# Minibinder variants against a ProQ/FinO domain-containing protein

The binder covered a mostly helical surface of a ProQ/FinO domain-containing protein from Enterobacterales. Lysines and arginines lined much of this surface, alongside a patch of aliphatic and aromatic side chains. The binder, a 77-residue miniprotein, met it mainly through its first two helices.

Target sequence: MTIQTLTLKRKNPPATNTPKRIQVKTLQETPQQPKKKNKADVHAKKKQHRIDRIAQHWTLFSEPEAKPLMIGIKEALIEDAKDRELDIPESHIKQGLRSYISRKAYLKALTLGGNRFDMNGQPSGEVTPEQQSIAEQKLIEWLKK

Starting binder sequence: GSEEEIRKDVEDLLEEYREYFRKGMSVEEIYEYKPYAVEEVYMFGVERGDLELEKIAMKLFEELFEEMIEEYEAEQQ

Co-folded model of the target and the binder:
């Protein structure tokens, strides 16, 4: 199988990943292309991609545990990007932030209460008891779906 | 005020979805993504601690989503 090996020069060696197989295109698939992938998986990948774009500039968003964010975080990120001349459009900041806060993990973080955090991961404000109670009700509603 | 901010947030969300769908997605496929947009709208009130804003946002989202669909269908013709 020369098919598995490919040349070197545009090398990405293998590409492939790799040594082996490669066969992410493996054939457990039905007779048709998996155009019918789970929409939840497609949506989750889109959200993560949007989060990853802002995480390149603010490492808070790459941390494994979601943290409640300070009120005004959107404006702070936009101002910081302008001040540091970051190569990221405002639309990507808005999209990434919305994706970050619309995750179940973020809702769970709100239910725990405690601090909110600024773009540098430092405490800035708190989750109020009312906000915590609202998050608890929303989490219950989400789990009933 | 807060209601004006909510309207802008809903409009921004829908514009994001409108741009995503302009790449040839069918109307039926667009409707399959609606529940995920609804999940994002639910969070608008939670961040602000105001359940009335969530109700306003959801009502507005439903109205604007249908307008988006109508506009999208017209553009496909």

All structures were computed rather than measured, so every effect on binding should be read as a prediction. Each variant was built on and compared with the template, meaning the best design up to that point. All mutations were in the binder.

## Glu16Asp

Glu16Asp, in helix 1, was predicted to stabilize the complex. Glutamate had lain against target Arg50 and Gln95, forming salt bridges with Arg50 and Arg98. Aspartate kept these contacts and added a hydrogen bond to Gln95, suggesting that the shorter side chain placed the same charge more suitably. The variant became the template.

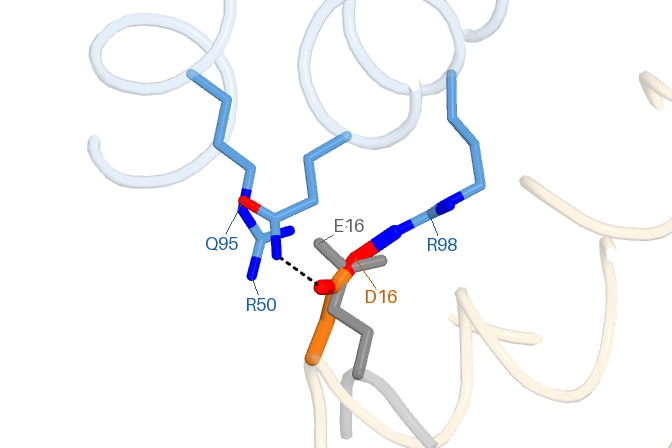
Glu16Asp with target Arg50, Gln95 and Arg98, showing the old side chain in gray, the new one in orange and target residues in blue. In every panel, a dashed line is a polar contact in that particular model; the description keeps to bonds found in a majority of the models.

## Leu13Arg/Glu47Asn

The Leu13Arg/Glu47Asn variant came out ahead in the prediction. In helix 1, Arg13 touched target Arg98 as leucine had, but brought like charges together. In helix 2, Asn47 retained a backbone hydrogen bond to target Arg116, rested against Tyr106 and added hydrogen bonds to both. These bonds may have outweighed the repulsion, although the pose shifted and neither mutation was tested alone. Both were carried forward.

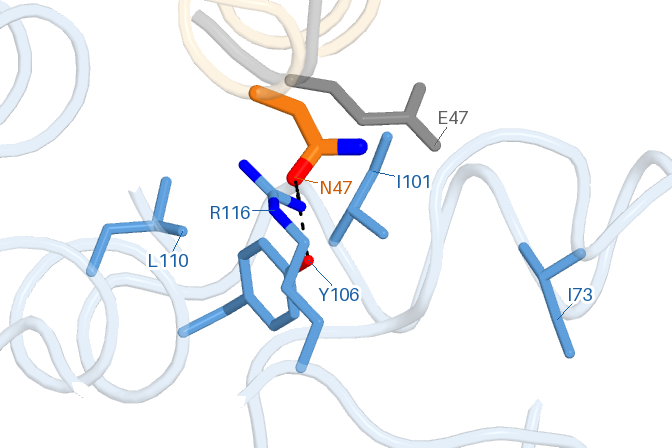
Glu47Asn among target Ile73, Ile101, Tyr106, Leu110 and Arg116.

## Glu40Arg

With Glu40Arg, the modelled interface deteriorated sharply. The helix 2 glutamate had only grazed target Arg50, Arg98, Ser99 and Ser102. Arginine pressed against Arg98 and put a positive charge near Arg50, and in the shifted pose binder Glu19 lost its salt bridge to that residue. Repulsion within this basic region was the likely cause, and the template was retained.

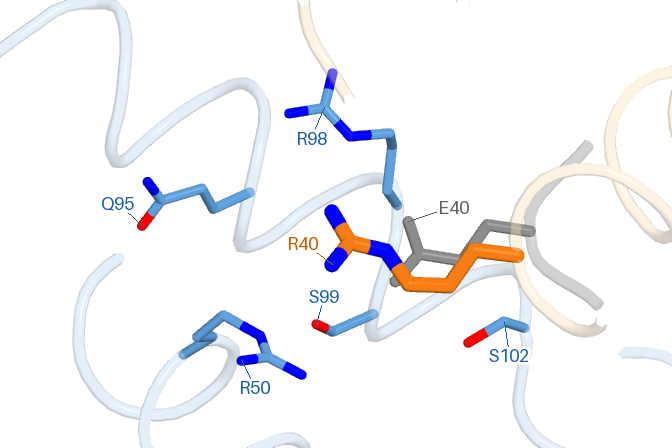
Glu40Arg facing target Arg50, Gln95, Arg98, Ser99 and Ser102.

## Tyr20Leu

Tyr20Leu was predicted to be harmless, but offered no advantage and was not kept. The helix 1 tyrosine had contacted target Val42, His43 and Lys46, with a hydrogen bond to His43, whereas leucine made no lasting contact. The pose shifted and binder Glu40 settled against target Ser102, which may have offset the loss.

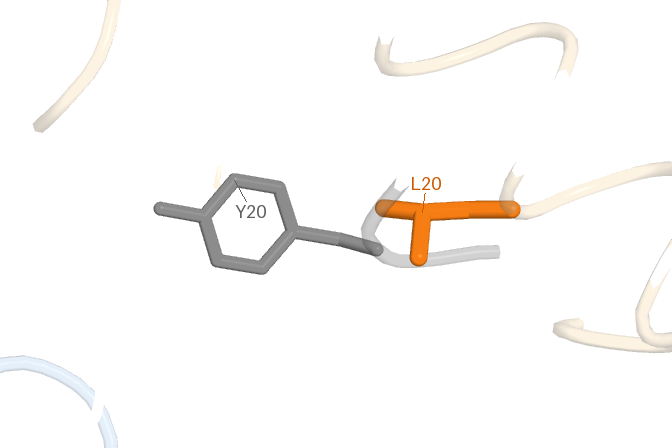
Tyr20Leu with the old binder superimposed on the new pose, and no target residue near enough to draw.

## Glu39Gly

Glu39Gly left the predicted affinity about the same. Glycine removed a salt bridge from helix 2 to target Lys47, a hydrogen bond to His43 and contact with Trp142. The pose moved, again bringing binder Glu40 against target Ser102. The lost interactions apparently gave little net benefit, and the template kept Glu39.

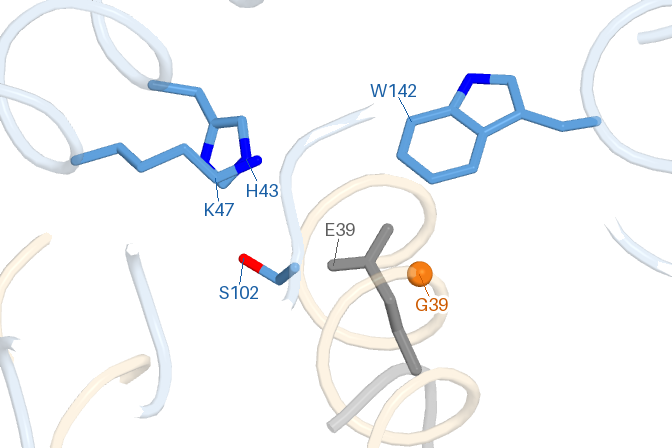
Glu39Gly beside target His43, Lys47, Ser102 and Trp142.

## Tyr42Glu

Tyr42Glu was expected to enhance affinity greatly. Tyrosine, in helix 2, had only brushed target Lys138. Glutamate lay along that lysine, formed a salt bridge with it and hydrogen-bonded to Trp142, which seemed to outweigh the nearby negative charge of target Glu141. Binder Met43 and Val46 also gained contact with target Trp142 and Ile134, respectively. This variant became the template.

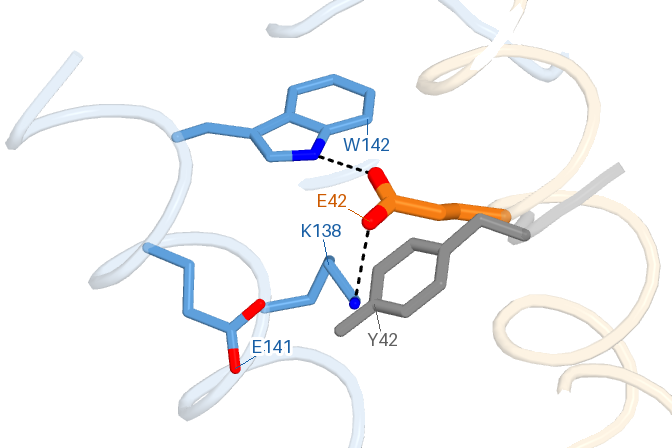
Tyr42Glu with target Lys138, Glu141 and Trp142.

## Arg48Trp

Arg48Trp was predicted to destabilize the complex severely and was set aside. Both residues made a backbone hydrogen bond from helix 2 to target Gln131, and tryptophan additionally reached Ile71, so the local contacts did not explain the result. Farther away, binder Asp16 and Glu19 lost interactions with target Arg50, a possible cost, although other helix 1 contacts formed.

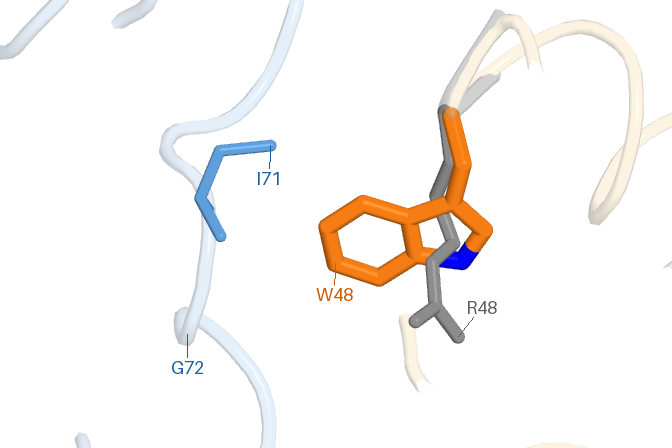
Arg48Trp next to target Ile71 and Gly72.

## Glu28Tyr/Glu54Gln

The Glu28Tyr/Glu54Gln pair came out behind in the prediction and was not adopted. Position 28, in helix 2, had no persistent target contact before or after. In helix 3, neutral Gln54 gave up the salt bridge that glutamate had made with target Lys138. That loss was a plausible cause, but the pose also shifted, and both mutations removed negative charge from a binder facing a basic surface.

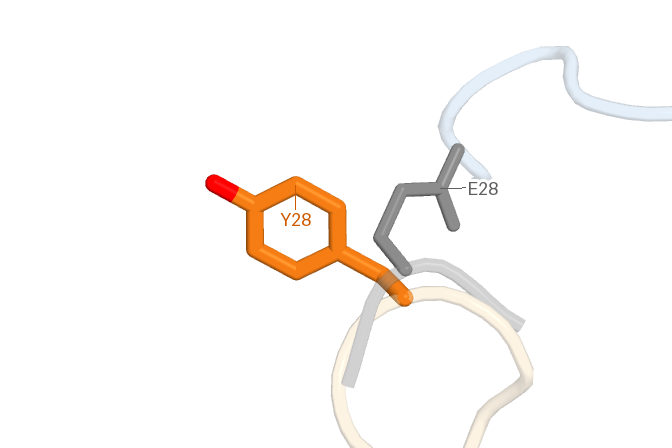
Glu28Tyr with the old binder overlaid on the new pose, and no target residue close enough to show.

## Glu42Phe

Glu42Phe was expected to reduce affinity substantially. Phenylalanine rested against target Lys138 and Trp142 but could form neither the salt bridge nor the hydrogen bond that glutamate had made with them. Binder Val46 also lost contact with target Ile134. Together with the earlier tyrosine, this suggested that the site suited a carboxylate better than an aromatic ring. Glu42 stayed in the template.

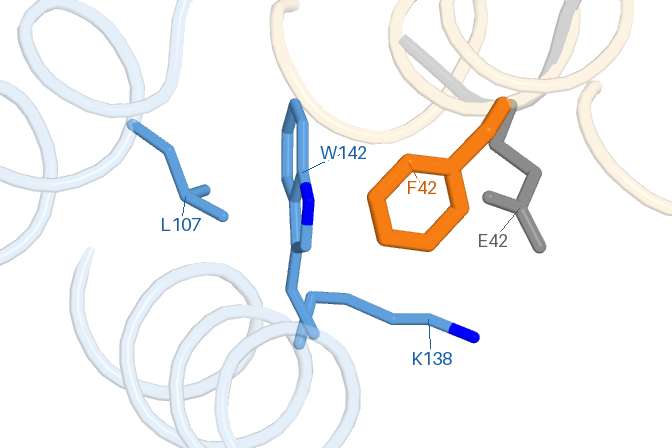
Glu42Phe near target Leu107, Lys138 and Trp142, with the old binder superimposed on the new pose.

## Val46Gly

The modelled interface deteriorated markedly with Val46Gly, and valine was retained. Its side chain had fitted against target Ile134, Ala135 and Lys138, while glycine made only glancing contact with Leu110 and Lys138. The penalty probably reflected lost nonpolar packing, and the flexibility of glycine may also have weakened helix 2.

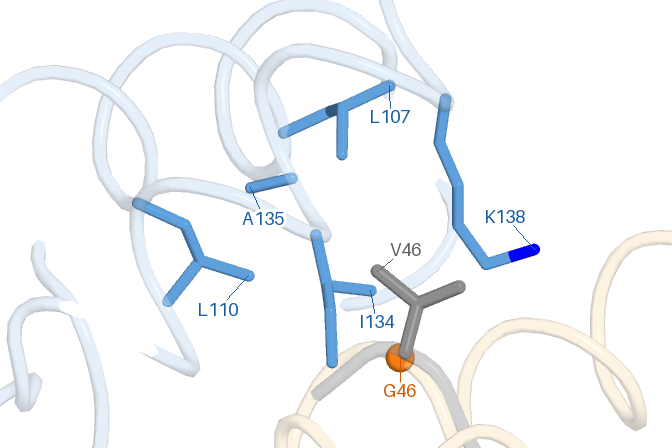
Val46Gly opposite target Leu107, Leu110, Ile134, Ala135 and Lys138.

## Glu32Ser/Met43Ile

Glu32Ser/Met43Ile, both in helix 2, was predicted to be harmful. Ser32 still touched target Lys39 but lacked the salt bridge. Methionine had contacted target Ile101, Ser102, Tyr106, Leu107 and Trp142, and the shorter, branched isoleucine no longer reached Tyr106. Binder Glu42 also lost its packing against target Lys138. Either mutation could have been responsible, and neither was kept.

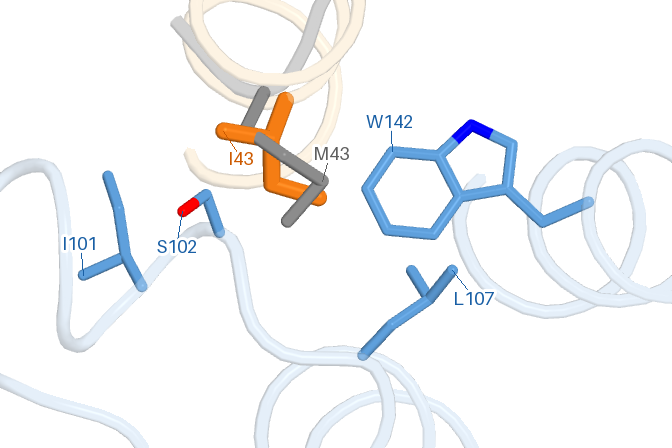
Met43Ile with target Ile101, Ser102, Leu107 and Trp142, the old binder overlaid on the new pose.

## Tyr20Gln/Met43Leu

Tyr20Gln/Met43Leu was expected to reduce affinity, leaving the template unchanged. Gln20 lost the contacts with target Val42 and His43 and only skimmed Lys46. Leu43 remained against target Ser102, Leu107 and Trp142 but no longer engaged Ile101 or Tyr106. The earlier tolerance of leucine at position 20 pointed toward position 43, though that comparison involved a different side chain and template.

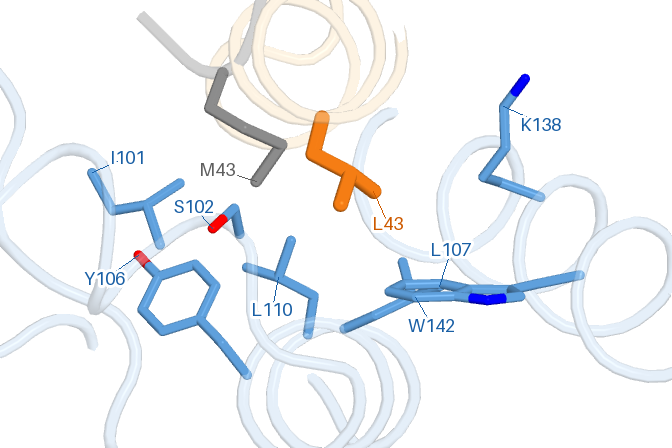
Met43Leu among target Ile101, Ser102, Tyr106, Leu107, Leu110, Lys138 and Trp142.

## Arg13Leu/Phe21Leu

With Arg13Leu/Phe21Leu, the modelled interface improved. Returning to leucine at position 13 preserved contact with target Arg98 without an adjacent positive charge. Position 21, also in helix 1, had no stable target contact with either side chain. Binder Asp9 and Asp16 gained salt bridges to target Lys74 and Arg50, respectively, while binder Glu19 lost its bridge to Arg50. Relief of repulsion was a reasonable explanation, although an indirect effect of Leu21 could not be excluded. Both mutations entered the template.

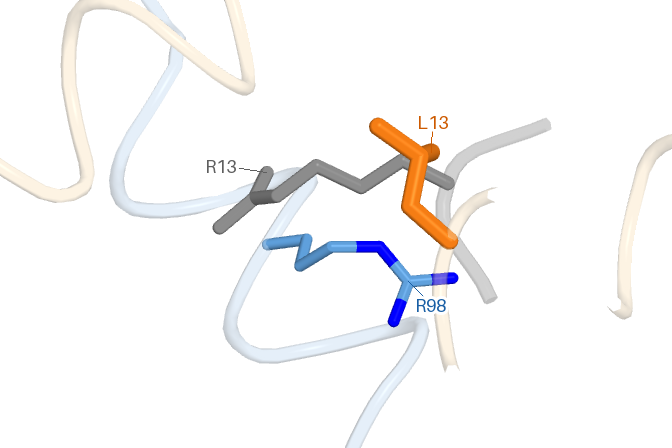
Arg13Leu beside target Arg98.

## Met43Tyr

Met43Tyr was predicted to destabilize the complex and was not carried forward. Tyrosine kept contact with target Ile101 and Leu107 but exchanged Tyr106 and Trp142 for Ser102 and Arg103. The neighboring binder Glu42 lost its salt bridge to target Lys138. The rigid ring apparently fitted this patch less well than flexible methionine.

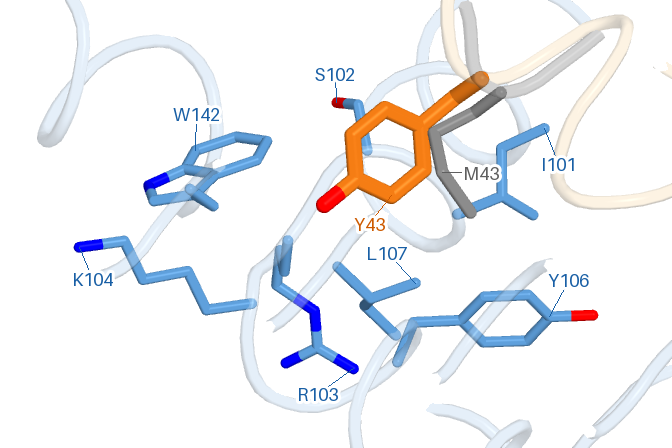
Met43Tyr with nearby target residues, including Ile101, Ser102, Arg103, Tyr106, Leu107 and Trp142.

## Asp12Gln/Met43Phe

The Asp12Gln/Met43Phe variant came out far behind in the prediction. In helix 1, Gln12 stayed against target Lys94 but lost the salt bridge. Phe43 kept target Ile101, Leu107 and Trp142 while trading Tyr106 for Ser102, and the bridge from binder Glu42 to target Lys138 again disappeared. Lost charge pairing and a poorly fitting ring may both have contributed. The template stood.

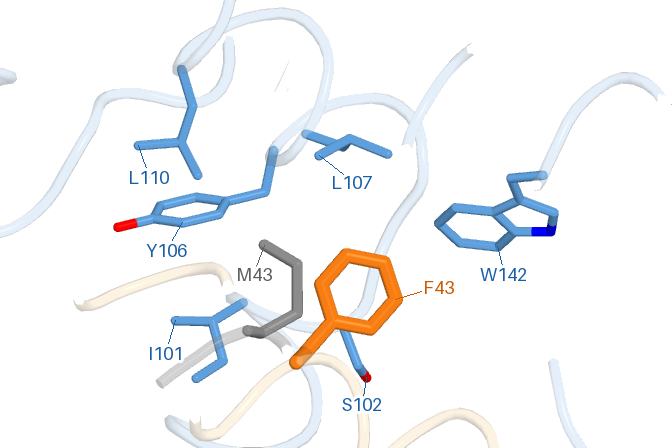
Met43Phe facing target Ile101, Ser102, Tyr106, Leu107, Leu110 and Trp142.

## Leu13Phe/Phe44Ile

Leu13Phe/Phe44Ile was predicted to be harmful and was not adopted. Phe13 leaned on target Arg98 as leucine had, but Ile44, in helix 2, lost the contact that phenylalanine had made with the same arginine. Binder Asp12 also ceased to pack against target Lys94. A ring at position 13 seemingly did not substitute for one at 44, although the two effects were not separated.

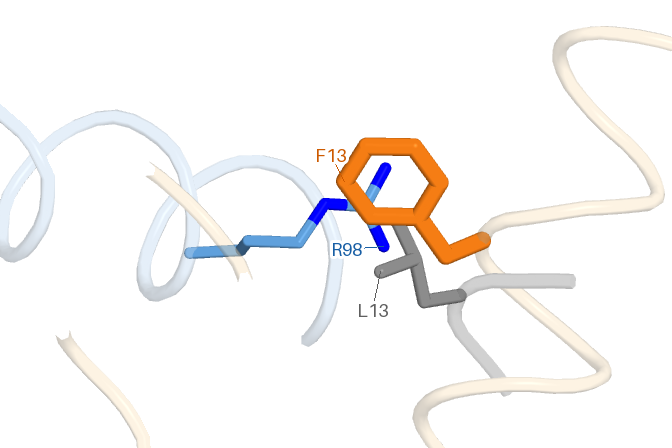
Leu13Phe next to target Arg98.

## The final design and the preferences of the target

The best design overall was the template obtained with Arg13Leu/Phe21Leu, which came out far ahead of the starting binder in the prediction. Its net changes were Glu16Asp/Phe21Leu/Tyr42Glu/Glu47Asn. Its interface was modelled with confidence, although actual binding remained untested.

Final binder sequence: GSEEEIRKDVEDLLEDYREYLRKGMSVEEIYEYKPYAVEEVEMFGVNRGDLELEKIAMKLFEELFEEMIEEYEAEQQ

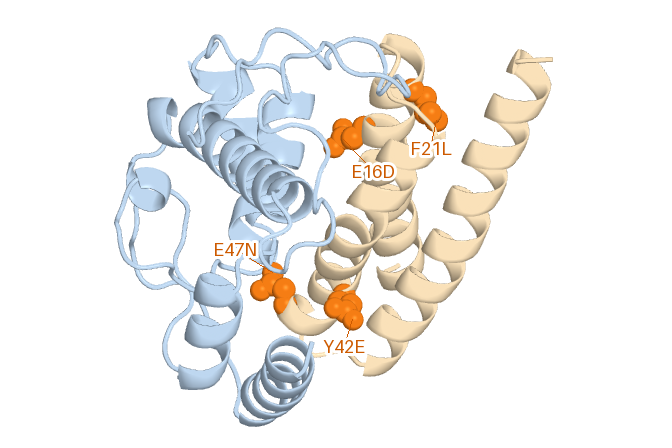
The final complex, with the target in pale blue, the binder in pale orange and side chains that differ from the start as orange spheres.

The predictions favored acidic binder residues opposite the target's lysines and arginines. The clearest cases were Glu42, which in the final model bridged to target Lys138 and Lys145 and hydrogen-bonded to Trp142, and Asp16, which engaged target Arg50, Gln95 and Arg98. Glutamate was also strongly preferred to arginine at position 40. Support for acids at binder positions 12, 32 and 54 came only from paired mutations, as did support for a hydrogen-bonding Asn47 by target Tyr106 and Arg116.

At the nonpolar patch, the predictions favored flexible Met43 against target Ile101, Tyr106, Leu107 and Trp142, and Val46 against target Ile134 and Ala135. Less directly, they supported uncharged binder Leu13 and Phe44 around target Arg98. Binder positions 20 and 39 each tolerated a loss of contacts. The changes to avoid, on the computed evidence, were positive charge beside the target's arginines, aromatic rings at 42 or 43, glycine at 46, tryptophan at 48 and, less certainly, branched side chains at 43.